# Antibody Fv designs against a YdeI/OmpD-associated protein

The target is a bacteriocin-protection protein of the YdeI/OmpD-associated family from Actinomyces, or possibly one domain of it.

Target sequence: MSNEQTGIPAELAEALSGNETAEKIFAALPSSHQNEYLRWIGEAKRAETRQRRAAKAVEMLVDKHG

Starting Fv, numbered sequentially along VH and along VL: VH: QVQLVQSGAEVKKPGASVKVSCKASGYIFTNYAITWVRQAPGQGLEWMGWINIYSGETNYAQRLQGRVTMTTDTSTSTAYMELRSLRSDDTAVYYCAREPDWYRILDLRKPSPWGQGTLVTVSS VL: DIQMTQSPSSLSASVGDRVTITCRASQSVRYKLNWYQQKPGKAPKLLISAADILVSGVPSRFSGSGSGTDFTLTISSLQPDDFATYYCQQSSKGLSTFGQGTKLEIK

Modelled complex:
Amino acid sequence: MSNEQTGIPAELAEALSGNETAEKIFAALPSSHQNEYLRWIGEAKRAETRQRRAAKAVEMLVDKHG
Amino acid sequence: QVQLVQSGAEVKKPGASVKVSCKASGYIFTNYAITWVRQAPGQGLEWMGWINIYSGETNYAQRLQGRVTMTTDTSTSTAYMELRSLRSDDTAVYYCAREPDWYRILDLRKPSPWGQGTLVTVSS
Amino acid sequence: DIQMTQSPSSLSASVGDRVTITCRASQSVRYKLNWYQQKPGKAPKLLISAADILVSGVPSRFSGSGSGTDFTLTISSLQPDDFATYYCQQSSKGLSTFGQGTKLEIK
């Protein structure tokens, strides 16, 4: 993977690195779908909320394809 | 705008069948599943089943297996629910609703489209 | 099938009160839990998707929390428009179940 991780919330990057299946699925999404997760996670002001949203995003990705 | 418009009220005798229609507009019909929910007078919501419009795959509530059939006509963007061998306890308002795409945040943040409901009365 | 049990079945409250309604699943539904509001003669209205995602146009006094088997709908300051019946719905693995409902009445 190139430098496409620039602008991805740290909490999502960490959650994806811990789940290879979710990481592969996320990378394969159209950028418009990726941006929905990025915006939703990034909107949260508190790190705790961003962490919960990132964990939920991983569950949603795995449910679709896993 | 997304709309689900259902067929009108029906009065049936025990043992008959009813087929309720749900016409969709304002979105790509084949991209979403349709769920059917009923509500007897003074009672809670009861999930009946759903149909994947693209594949035709259905899942039904176990207590309705063998009596319910859900179908679609993609040329008219219409979903149908047929309930057979009607009994008096099938008297209810029947709703159709569009299932959200659980993997799209934008869909989960939008109001859920429901039909206006169809009263089916089963009496002798 | 996954059973959904709501508590309480009915509740009386005053305008301004904080109201909490809970929903318990017989087995984990993870995040696939919605909350609905229904007024007499109307179709249910979706309030909360996926346990905690507030639907556009729903007042911010509504919030959802929980995961797995235990879920909560909270109304932080009850308004006259909030007197209705509330339902949770799980949607795991292509099947779905509603809770029995919670009727919220004016005290």

All structures and binding effects here are model predictions, untested by experiment.

## Design 1: VH Y103H, VL Y31W and VL D52W

These substitutions are predicted to be severely damaging, and no reliable complex emerges. In the parent (the best design so far), VH Y103 lies against target M60, D63 and K64, VL Y31 hydrogen-bonds to target D63, and VL D52 forms a salt bridge with target K56. The tryptophans remove a hydroxyl and a charge, either of which could matter. The parent stays.

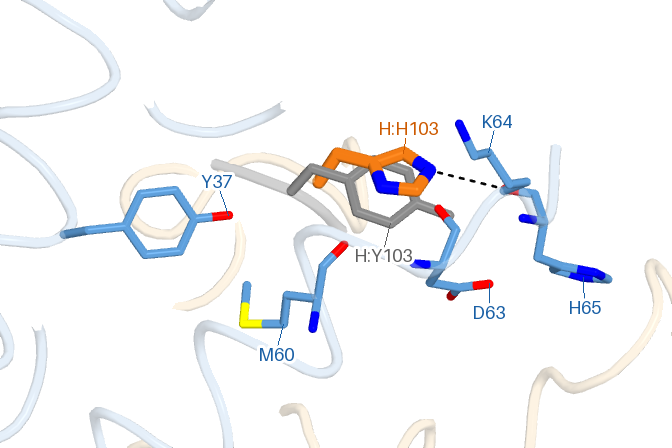
VH Y103H near target Y37, M60, D63, K64 and H65, with the old side chain gray, the new one orange and target residues blue. Dashes in these pictures mark polar contacts in a single prediction; the text goes by what most predictions agree on, which may be fewer bonds.

## Design 2: VH F29S, VH Y103S, VH L106E and VL S92N

Computed binding goes up, and this design becomes the parent. VH S103 keeps the backbone hydrogen bond to target Y37 and the contact with K64, but leaves M60 and D63. VL K32 now pairs with target D63, perhaps using space the tyrosine has vacated. VH E106 touches target E36 as leucine did, while VH 29 and VL 92 have no lasting target contact. No single substitution can be credited.

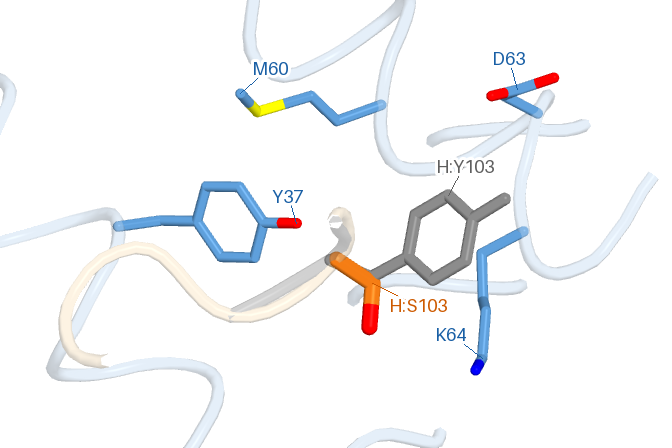
VH Y103S with target Y37, M60, D63 and K64.

## Design 3: VH I105A, VL Y31H and VL I53D

The result is a predicted gain, and all three are carried forward. VL H31 gives up target M60 and D63, reaches R52 and hydrogen-bonds to E59. VL D53 exchanges a nonpolar contact with target W40 for a salt bridge to K56, a plausible fit for this basic patch. VH A105 loses target M60 but retains E36, Y37 and W40.

The binding pose also shifts, so the benefit may be collective. VH W50 meets target H65, and VH W102 gains I25 and a backbone hydrogen bond to Y37, while VH S103 and VH R104 lose their hydrogen bonds to Y37 and H33, respectively.

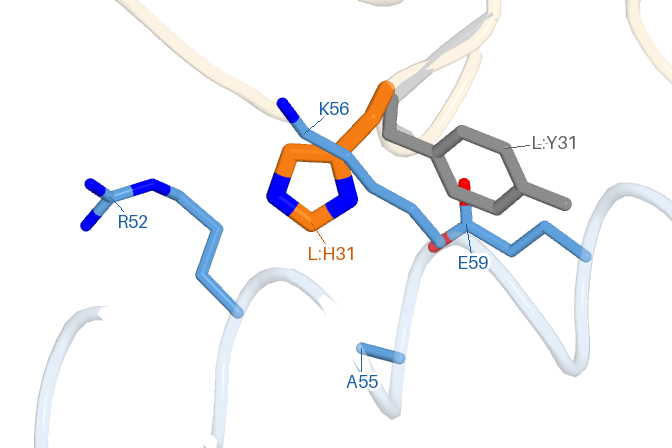
VL Y31H with target R52, A55, K56 and E59, the old binder superimposed on the new pose.

## Design 4: VH E99D, VL D52F, VL N92D and VL K93S

A large predicted loss follows, with no dependable pose, and the parent is retained. VL D52 now bridges both target R52 and K56, which phenylalanine cannot do. That is a likely cause, although VL K93, whose backbone binds target D63, changes too. The other two positions have little or no target contact in the parent.

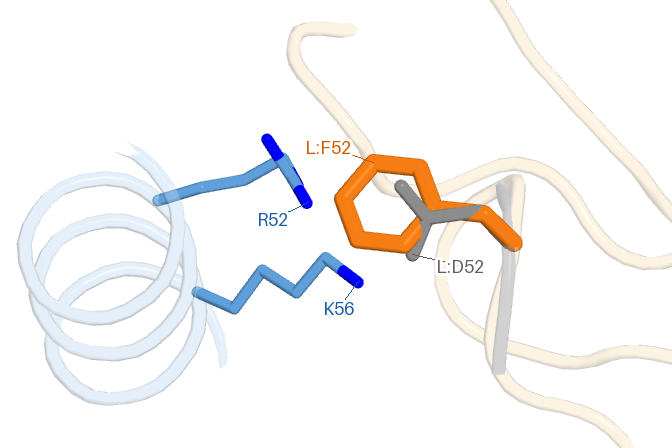
VL D52F with target R52 and K56, the variant superimposed on the parent's pose.

## Design 5: VL R30K, VL D52Y and VL D53E

This combination is predicted to diminish binding and is dropped. VL Y52 rests against target R52 but forfeits the aspartate's salt bridges, and VL K30 loses the arginine's bridge to target D63. The longer VL E53 leaves target K56 for W40 and R53, while VL A50 loses its backbone hydrogen bond to K56. The new contacts apparently do not repay these losses.

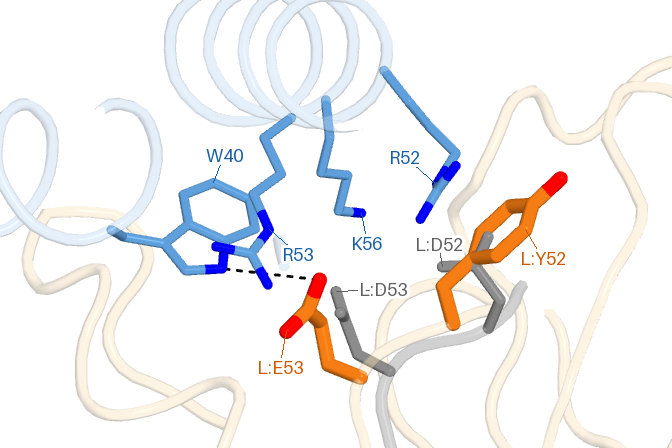
VL D53E and VL D52Y with target W40, R52, R53 and K56.

## Design 6: VH L108Y, VL D52E and VL S91R

The substitutions are predicted to be tolerated, without displacing the parent. VL E52 preserves the salt bridges to target R52 and K56, suggesting that charge matters more here than length. VH Y108 keeps target M60 but loses W40, which VH R109 picks up. VL 91 only grazes the target as either serine or arginine.

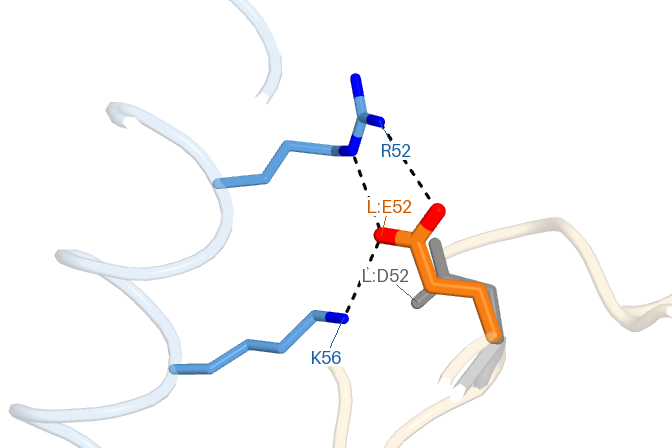
VL D52E with target R52 and K56.

## Design 7: VH W102V, VH A105Y and VH L108I

Computed binding goes down sharply, so the parent stands. VH W102 spreads across the nonpolar target residues I25, L29 and L61 and also engages K64, whereas valine keeps only the backbone hydrogen bond to Y37. VH Y105 adds contact with target M60 and a hydrogen bond to W40, and VH I108 loses W40. Removing the large indole is the likeliest explanation, though it is not isolated.

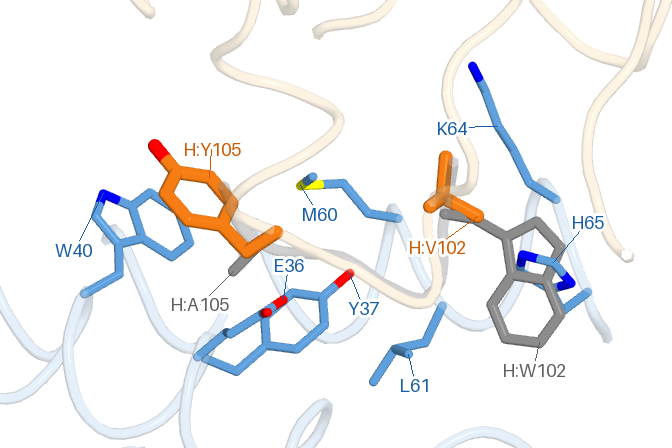
VH W102V and VH A105Y with target E36, Y37, W40, M60, L61, K64 and H65.

## Design 8: VH Y32Q and VH A105I

Computed binding is essentially unchanged, and neither substitution is kept. VH I105 touches target E36, Y37 and W40 just as alanine does, with the same backbone hydrogen bond to E36, so the extra bulk seems to add little. VH 32 has no persistent target contact before or after.

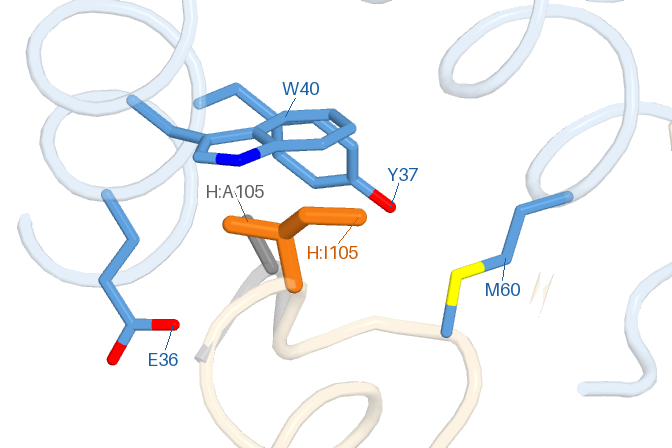
VH A105I with target E36, Y37, W40 and M60.

## Design 9: VH S103H, VL R30F and VL D52Q

Together these are predicted to be highly damaging and are discarded. No credible pose is obtained, leaving only the parent's contacts as a guide. There, VH S103 hydrogen-bonds to target H33, VL R30 pairs with target D63, and VL D52 with target R52 and K56. Neutralizing both VL residues removes attraction to acidic and basic sites at once.

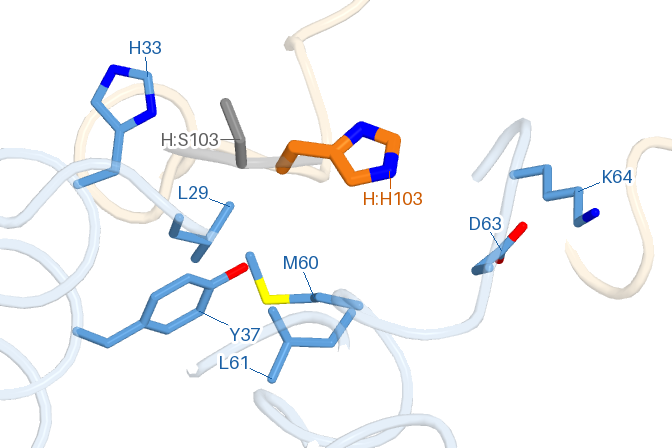
VH S103H with target L29, H33, Y37, M60, L61, D63 and K64.

## Design 10: VH P100E, VH S103V, VL D53S and VL S91G

The predicted loss is large, the pose is unresolved, and the parent remains. VH V103 lacks a hydroxyl to offer target H33, and VL S53 cannot form a salt bridge with target K56. VH P100 and VL S91 merely brush the target's C-terminal end, but removing a proline and adding a glycine may loosen their loops.

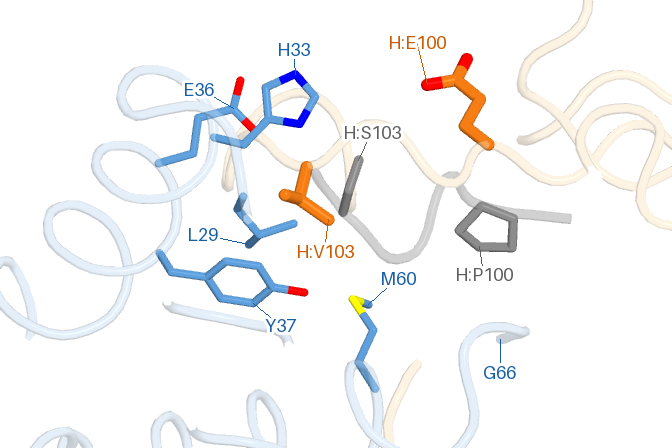
VH S103V and VH P100E with target L29, H33, E36, Y37, M60 and G66, the variant superimposed on the parent's pose.

## Design 11: VH N52R, VH P100V, VL D52N and VL K93L

Computed binding falls steeply, with no trustworthy complex, and the set is rejected. VL N52 resembles aspartate in shape but lacks the charge that attracts target R52 and K56. This again points to a need for an acid, although the accompanying changes, including those at VH P100 and at VL K93 beside target D63, could contribute.

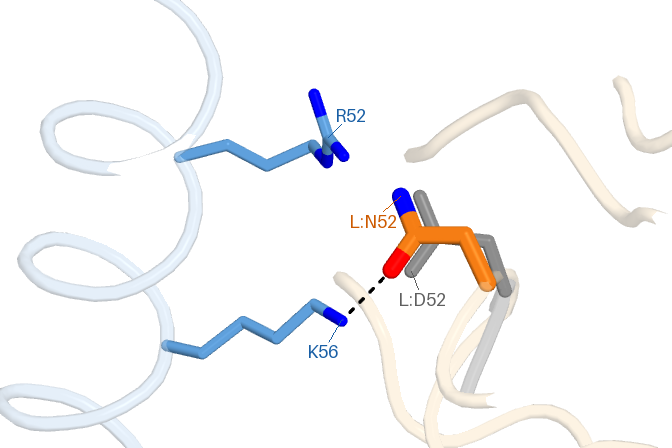
VL D52N with target R52 and K56.

## Design 12: VH N31Y and VH Y32Q

This pair is predicted to boost binding and defines the new parent. VH Y31 reaches target H33, where asparagine made no stable contact. VH Q32 still has no target partner and was part of a neutral pair in design 8, so the tyrosine is the more probable contributor. Nearby, VH W102 gains target M60 but loses its hydrogen bond to the K64 backbone, VH L108 moves from W40 to Y37, and VH R109 meets W40.

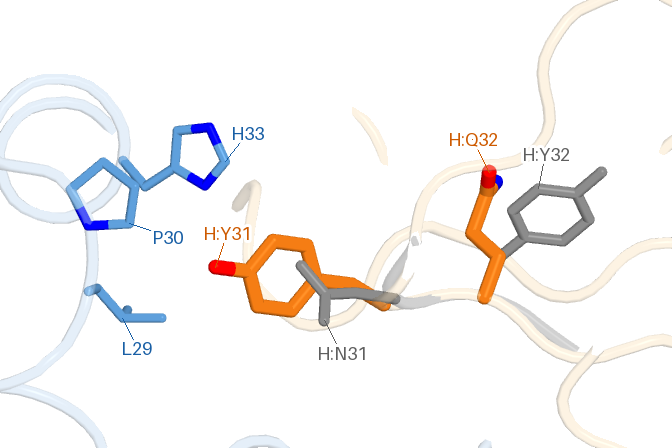
VH N31Y and VH Y32Q with target L29, P30 and H33.

## Design 13: VH L108S, VL G94Y and VL L95E

These changes are predicted to diminish binding greatly and are not adopted. VH L108 covers target Y37 and M60, a nonpolar surface poorly suited to serine. VL G94 lies at the fringe of target D63 and VL L95 has no consistent target contact, so their replacements might instead disturb the loop. Without a reliable pose, these causes cannot be separated.

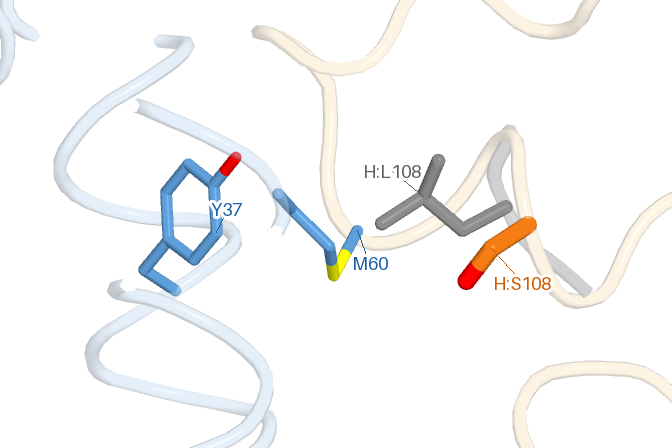
VH L108S with target Y37 and M60.

## Design 14: VL K32N, VL N34R and VL D52E

Computed binding goes down, leaving the parent in place. VL N32 loses the lysine's salt bridge to target D63 and its hydrogen bond to the H65 backbone. VL R34 loses the asparagine's bond to the target G66 backbone, and VH E99 releases H65. Since VL E52 keeps its salt bridges, a weaker hold on the target's C-terminal tail is the more likely cause.

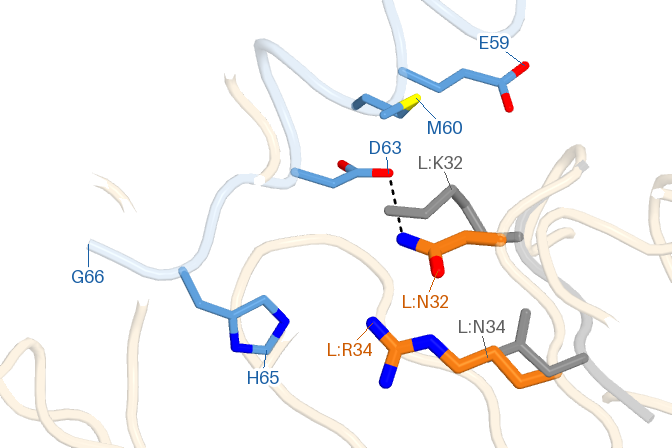
VL K32N and VL N34R with target E59, M60, D63, H65 and G66.

## Design 15: VH S103R and VL H31N

The outcome is a large predicted loss with no convincing pose, and the parent is kept. VH R103 puts a long, charged side chain where serine hydrogen-bonds to target H33. VL N31 remains polar but may not reproduce the histidine ring's contacts with target R52, K56 and E59. Either could be responsible.

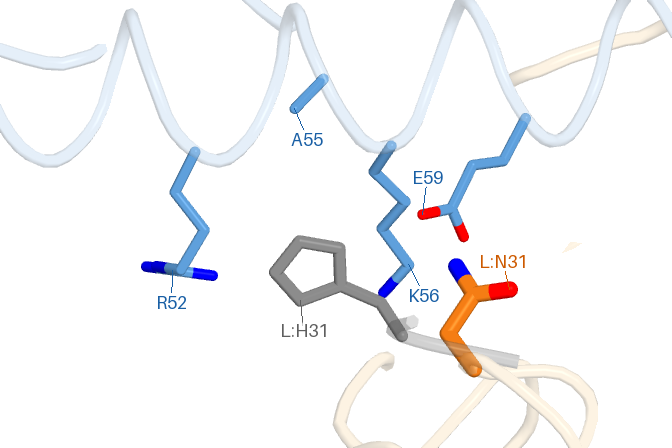
VL H31N with target R52, A55, K56 and E59.

## The final design and the target's preferences

Design 12 is the best overall, with a confidently modelled interface and far better predicted binding than the starting Fv. It carries F29S, N31Y, Y32Q, Y103S, I105A and L106E in VH, and Y31H, I53D and S92N in VL.

Final sequence: VH: QVQLVQSGAEVKKPGASVKVSCKASGYISTYQAITWVRQAPGQGLEWMGWINIYSGETNYAQRLQGRVTMTTDTSTSTAYMELRSLRSDDTAVYYCAREPDWSRAEDLRKPSPWGQGTLVTVSS VL: DIQMTQSPSSLSASVGDRVTITCRASQSVRHKLNWYQQKPGKAPKLLISAADDLVSGVPSRFSGSGSGTDFTLTISSLQPDDFATYYCQQSNKGLSTFGQGTKLEIK

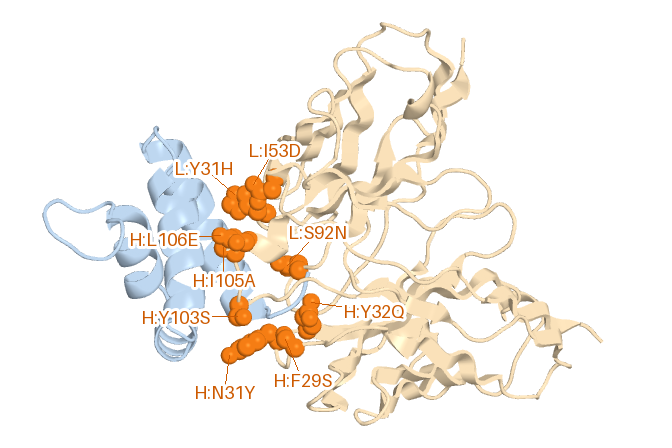
The final complex, with the target pale blue, the binder pale orange and side chains that differ from the start as orange spheres.

Because substitutions come in groups, preferences at individual positions are inferences. In VH, the predictions favor tryptophan at 102 against target I25, L29, M60 and L61, and a sizeable hydrophobic residue such as leucine at 108 against Y37 and M60. Around target H33, they favor VH Y31 and VH S103, with VH R104 pairing with E36 and VH E106 with R39. VH 105 accepts alanine or isoleucine.

In VL, the predictions favor complementary charge: an acid at 52 and aspartate at 53 facing target R52 and K56, and basic VL R30 and VL K32 facing target D63. VL H31 supplies hydrogen bonding to target E59, while VL N34 and VH E99 hold the tail at G66 and H65. The changes to avoid are those that recur in or best explain the predicted losses: neutralizing VL 52, shrinking VH W102, putting serine at VH 108, replacing VH S103 with histidine, valine or arginine, and removing the partners of target D63 and the tail.